The starting design is a helical, 63-residue minibinder modelled against the glycine cleavage system H protein from Planctomycetota.

Starting design: SSEELERLFEYLESDSPELAEKAREEARSLEGLLGFVFIHAEKMAPGFHREMVKAVREAIANQ

Target: MMVDADARYSKSHEWVKKQDGNVFLVGLSGYAVEQLGKIVYIKLPAVGKELSRDEPFGIIESVKSTVELSAPLCGKIVAVNAAIGDNPAMLGKDAYGAGWLIRVEAADLAEPDTMMDADAYREFLQAEG

Modelled complex:
Amino acid sequence: MMVDADARYSKSHEWVKKQDGNVFLVGLSGYAVEQLGKIVYIKLPAVGKELSRDEPFGIIESVKSTVELSAPLCGKIVAVNAAIGDNPAMLGKDAYGAGWLIRVEAADLAEPDTMMDADAYREFLQAEG
Amino acid sequence: SSEELERLFEYLESDSPELAEKAREEARSLEGLLGFVFIHAEKMAPGFHREMVKAVREAIANQ
């Protein structure tokens, strides 16, 4: 799945999905995962880390390249996907589900509204390609 | 290159026999070896893991 209809997207290809309350699930888009190829290692930060928008928060290593993950919104990390560290290939199999990376307690619930929706992201990908 | 990768692995065997043995047991492919290097990077000499990453990625690209 290249683009999930229910997600919001950053220009660096991170997605967010609203969870309960002020918590958002964060991951890397299916398009970006496709471009990386086979993923061999993912490094994520500790729970409790405070993020500013666009702040680096992790690294993904593939057979051909390294990608730095940038925070799509401000907030505090409240969960990290332990399963993805043990099995990085899951990111390539299910980028929008089991491939989630972190959960963030948002500083501003409205901040994701400034991000691209699925249609805007599809247009963004066409302009970039 | 294959030759560069062999040299780096010989160094690893000399410098850290335990990691070299673990690599032989766990890394059944070049992709597996690449993941192994990232996982154990902090246990390797500074700069060495970057040379391994480069060599393994080049080997994968030449398959």

All structures and effects described here are computed predictions, untested by experiment.

The binder rests its third and fourth helices on a patch of target strands and loops. From helix 3, Glu31 lies against target Lys38 and Val63, forming a salt bridge with the lysine. Binder Leu34 meets target Val40 and Val63, Phe38 covers target Val40, Tyr41 and Glu61, and Ile39 touches target Tyr41.

From helix 4, Ile60 contacts target Val63. Binder Arg57 forms a salt bridge with target Glu61, hydrogen-bonds to Thr66 and the backbone of Ser62 and Ser65, and lies along Val63, Lys64 and Ser65.

Each variant makes substitutions in the best binder so far, called the baseline, and is compared with it.

What does Glu21→Ala do in helix 2?

Result: It is expected to make little difference, and the baseline stays. Neither side chain keeps contact with the target.

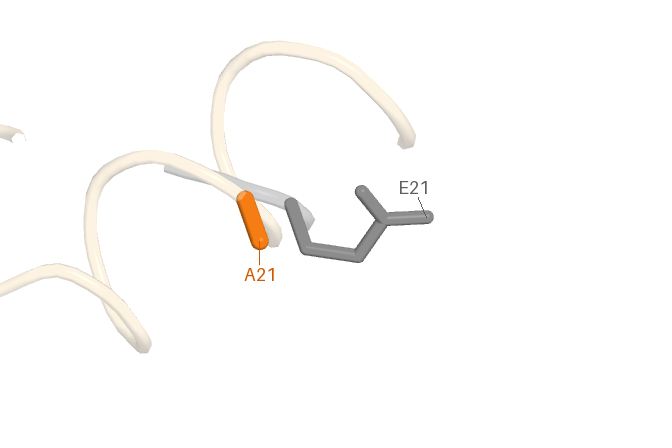
Glu21→Ala, with the old side chain gray and the new one orange; target residues, blue when shown, are too distant to appear. These views use one predicted model apiece and draw its polar contacts as dashes; the text counts only contacts that most of the models share.

How does Glu13→Ala fare in helix 1?

Result: It is expected to help greatly, and Ala13 joins the baseline. Contacts do not explain this, since neither residue steadily touches the target. Alanine favors helices and may stabilize the fold here.

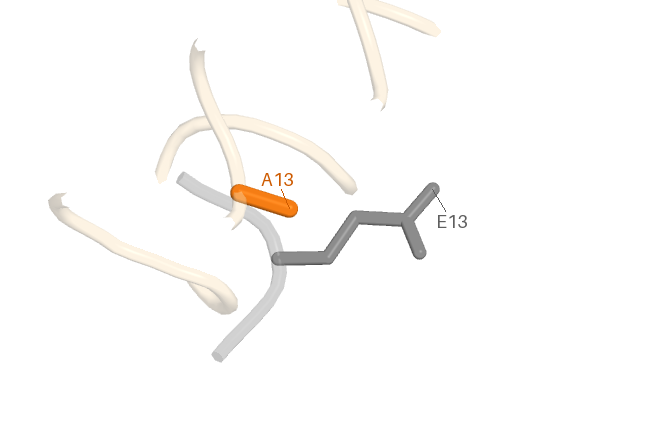
Glu13→Ala, with no target residue near enough to draw.

What follows from Arg57→Val in helix 4?

Result: This is expected to hurt badly, and the variant has no reliable placement on the target. Short, nonpolar valine cannot replace arginine's salt bridge to target Glu61 or its hydrogen bonds, a likely cause of the loss.

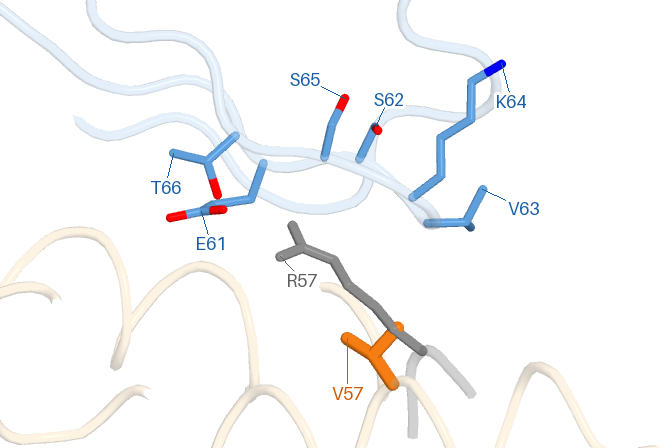
Arg57→Val overlaid on the baseline pose, beside target Glu61 through Thr66.

What if Leu34→Arg and Ile39→Val are combined in helix 3?

Result: The pair is expected to hurt greatly, leaving the pose uncertain. Arginine brings charge to where leucine met target Val40 and Val63, while valine offers less reach toward target Tyr41. Either could contribute.

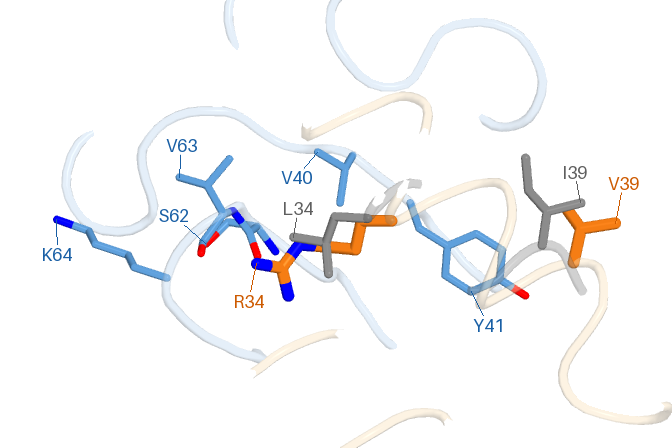
Leu34→Arg and Ile39→Val on the baseline pose, near target Val40, Tyr41 and Val63.

How do Glu31→Gln and Phe38→Tyr fare together?

Result: They are expected to hurt severely, and no dependable pose emerges. Glutamine removes a negative charge beside target Lys38, and tyrosine adds a hydroxyl to the ring that covered target Val40, Tyr41 and Glu61. Their effects cannot be separated.

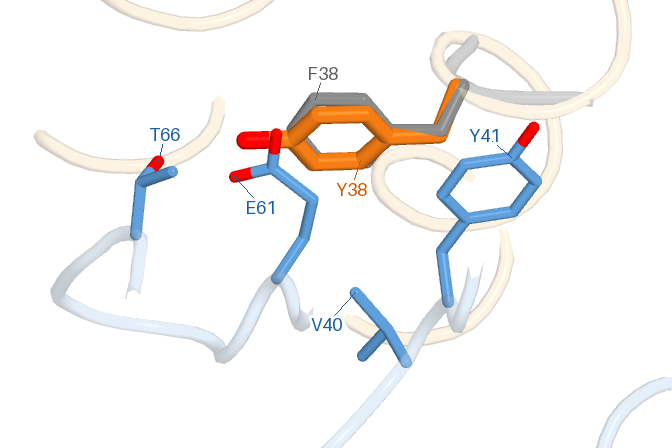
Phe38→Tyr on the baseline pose, with target Val40, Tyr41, Glu61 and Thr66.

What comes of Leu34→Phe with Ile60→Val?

Result: This variant is expected to hurt greatly, and its placement is unclear. Both original residues touch target Val63. A bulkier side chain at one position and a smaller one at the other may spoil that fit, although both remain hydrophobic.

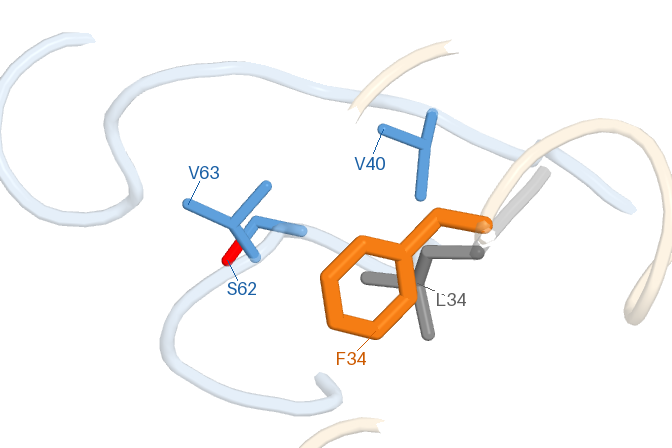
Leu34→Phe beside target Val40, Ser62 and Val63.

What does Phe38→Leu do alone?

Result: It is expected to hurt badly, with no trustworthy pose. Leucine is hydrophobic but lacks the broad, flat ring, which suggests that shape matters over target Val40, Tyr41 and Glu61.

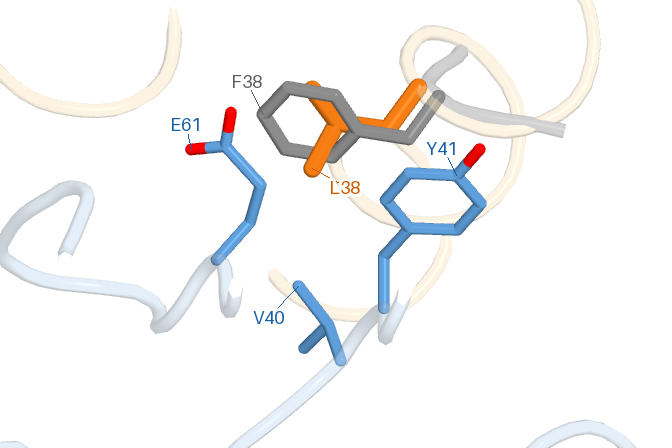
Phe38→Leu with target Val40, Tyr41 and Glu61.

What about Phe38→Met together with Arg57→Phe?

Result: The combination is expected to hurt greatly and cannot be placed reliably. It removes both the ring beside target Tyr41 and the charged hydrogen-bond donor beside target Glu61, so either loss could be responsible.

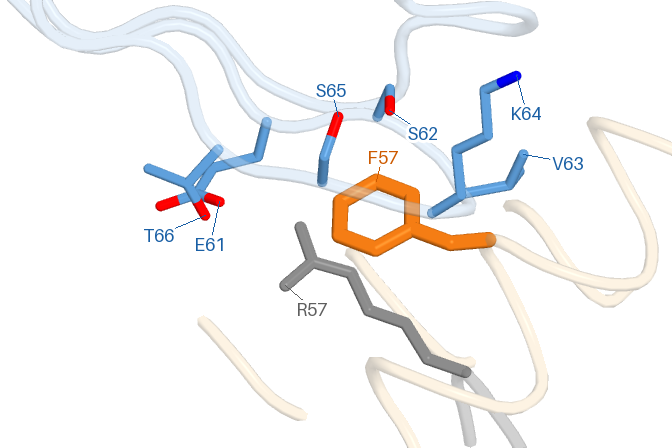
Arg57→Phe on the baseline pose, alongside target Glu61 through Thr66.

How does the design respond to Gly35→Pro in helix 3?

Result: Proline is expected to hurt severely. Both residues only graze target Val40, so contacts offer no explanation. Lacking a backbone amide hydrogen, proline may distort the helix that carries binder Leu34 and Phe38.

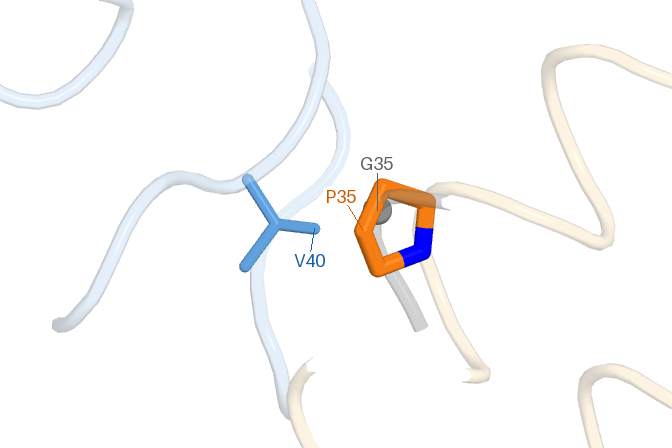
Gly35→Pro next to target Val40.

What is the effect of Leu34→Met?

Result: It is expected to hurt greatly, and the pose becomes uncertain. Methionine is similarly hydrophobic but unbranched and more flexible, so leucine's shape probably suits target Val40 and Val63 better.

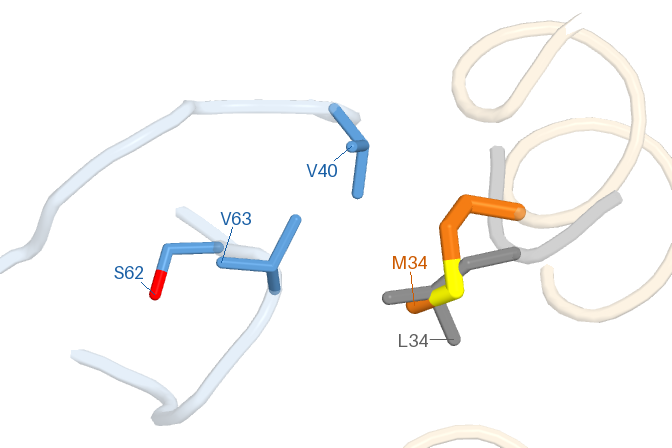
Leu34→Met on the baseline pose, with target Val40, Ser62 and Val63.

What happens with Ile39→Lys?

Result: This is expected to help, and Lys39 is carried forward with Ala13. Isoleucine rested against target Tyr41, whereas lysine only brushes it, so closer packing does not explain the gain. A charged side chain may suit a partly exposed edge of the interface.

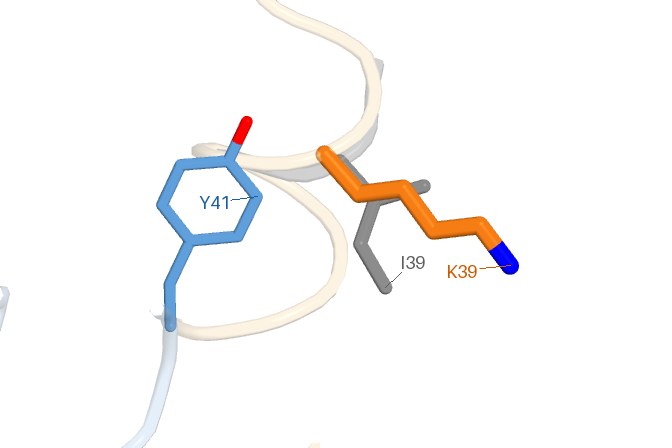
Ile39→Lys beside target Tyr41.

How does Glu31→Asp with Leu34→Asn compare?

Result: Together they are expected to hurt badly, with no settled placement. Aspartate shortens the reach toward target Lys38 and Val63, and asparagine puts a polar group where leucine met the target's valines. Neither is tested alone.

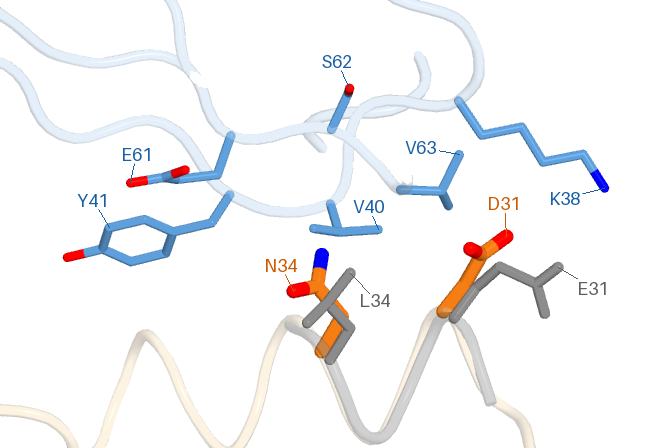
Leu34→Asn and Glu31→Asp on the baseline pose, near target Lys38, Val40 and Val63.

What do Ser29→Thr, in a loop, and Val56→Leu, in helix 4, do together?

Result: They are expected to help, and both enter the baseline. Neither position holds a target contact before or after. Better packing within the binder is possible, but neither substitution can be credited individually.

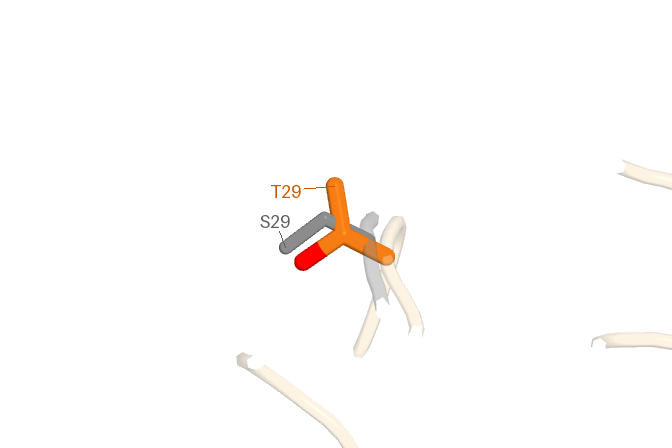
Ser29→Thr, with no target residue within drawing range.

What does Ile60→Val do by itself?

Result: The expected effect is about neutral, so Ile60 stays. Valine still reaches target Val63. This points to Leu34→Phe as the likelier problem in their earlier pairing, though the baseline has since changed.

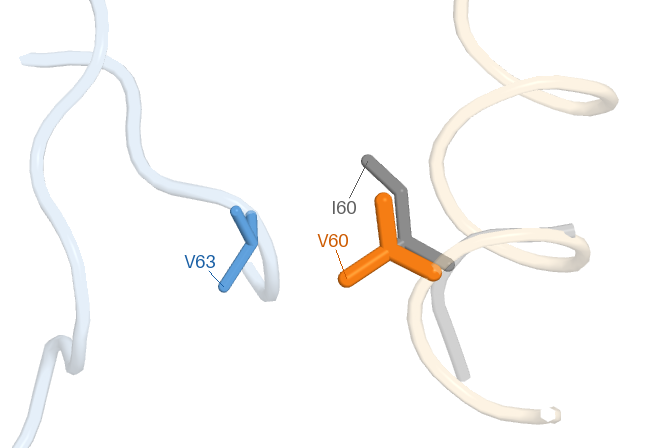
Ile60→Val against target Val63.

What if Leu34→Tyr accompanies Arg57→Gln?

Result: The pair is expected to hurt greatly, and the pose is unresolved. Tyrosine may crowd target Val40 and Val63, while shorter, neutral glutamine cannot form the salt bridge to target Glu61. Both may matter.

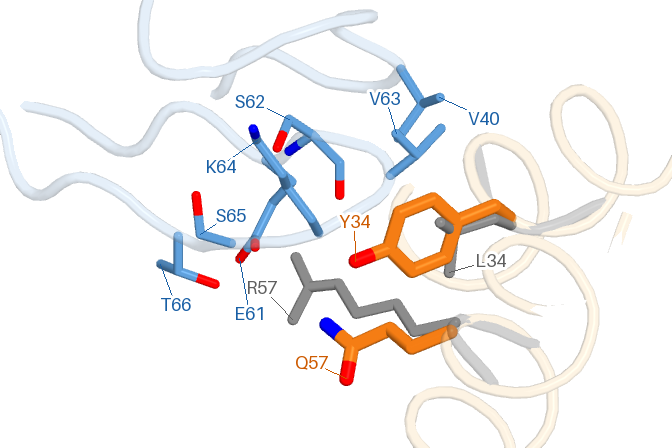
Arg57→Gln and Leu34→Tyr on the baseline pose, with target Val40 and Glu61 through Thr66.

How does Phe38→Arg fare with Arg57→Gln?

Result: This variant is expected to hurt severely and has no reliable pose. It gives up the ring over target Val40 and Tyr41 along with the original salt bridge to target Glu61. An arginine at binder position 38 apparently does not compensate.

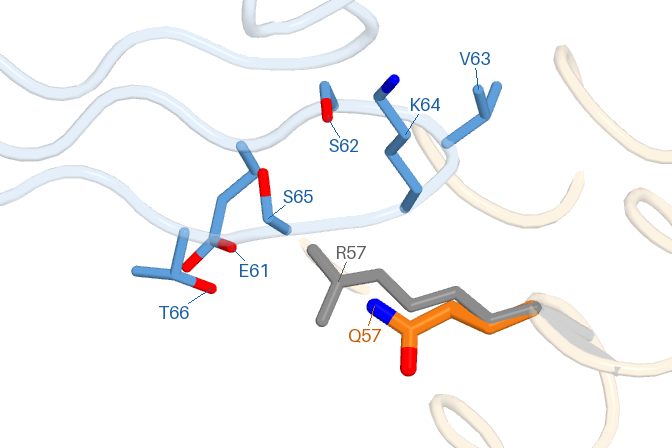
Arg57→Gln on the baseline pose, beside target Glu61 through Thr66.

What follows from Phe38→Ser?

Result: Serine is expected to hurt greatly. It still touches target Tyr41 and Glu61 and gains a hydrogen bond to Glu61, but loses contact with Val40. That bond seems a poor exchange for the ring's nonpolar surface.

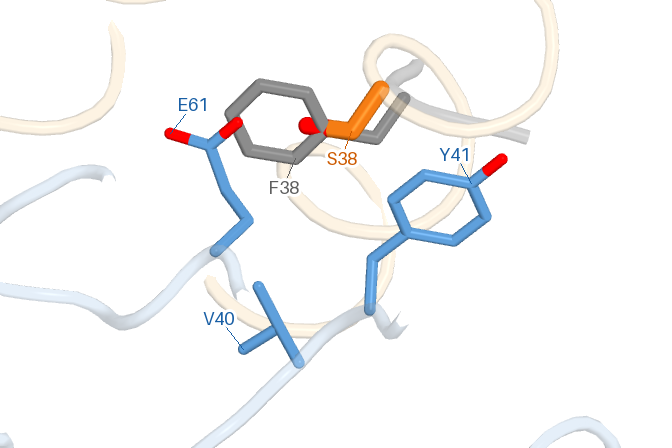
Phe38→Ser with target Val40, Tyr41 and Glu61.

The best design carries Glu13→Ala, Ser29→Thr, Ile39→Lys and Val56→Leu. Together these are expected to help greatly relative to the start, and the interface is predicted with confidence.

Final design: SSEELERLFEYLASDSPELAEKAREEARTLEGLLGFVFKHAEKMAPGFHREMVKALREAIANQ

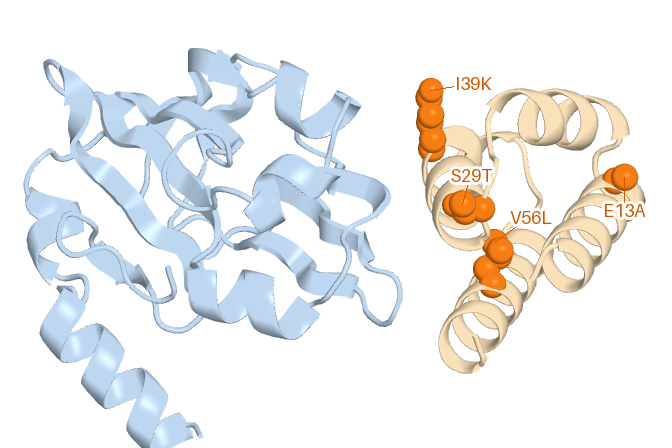
The final complex, with the target pale blue, the binder pale orange and side chains that differ from the start as orange spheres.

For this target, the predictions favor a binder built around Leu34, Phe38 and Arg57. Position 34 wants leucine's branched hydrocarbon against target Val40 and Val63, and position 38 wants a phenyl ring over target Val40, Tyr41 and Glu61. Position 57 wants a long, positive side chain that pairs with target Glu61 and hydrogen-bonds to the nearby backbone. Every variant altering any of these three is expected to hurt greatly, even with similar chemistry.

Around them, binder Glu31 lies against target Lys38 and Val63, without its initial salt bridge, and its separate importance is untested. Position 60 accepts isoleucine or valine, and position 39 favors lysine, which rests against target Tyr41 in the final model. The predictions favor preserving the three central side chains, avoiding proline at position 35, and seeking gains at the edge of the interface or away from it.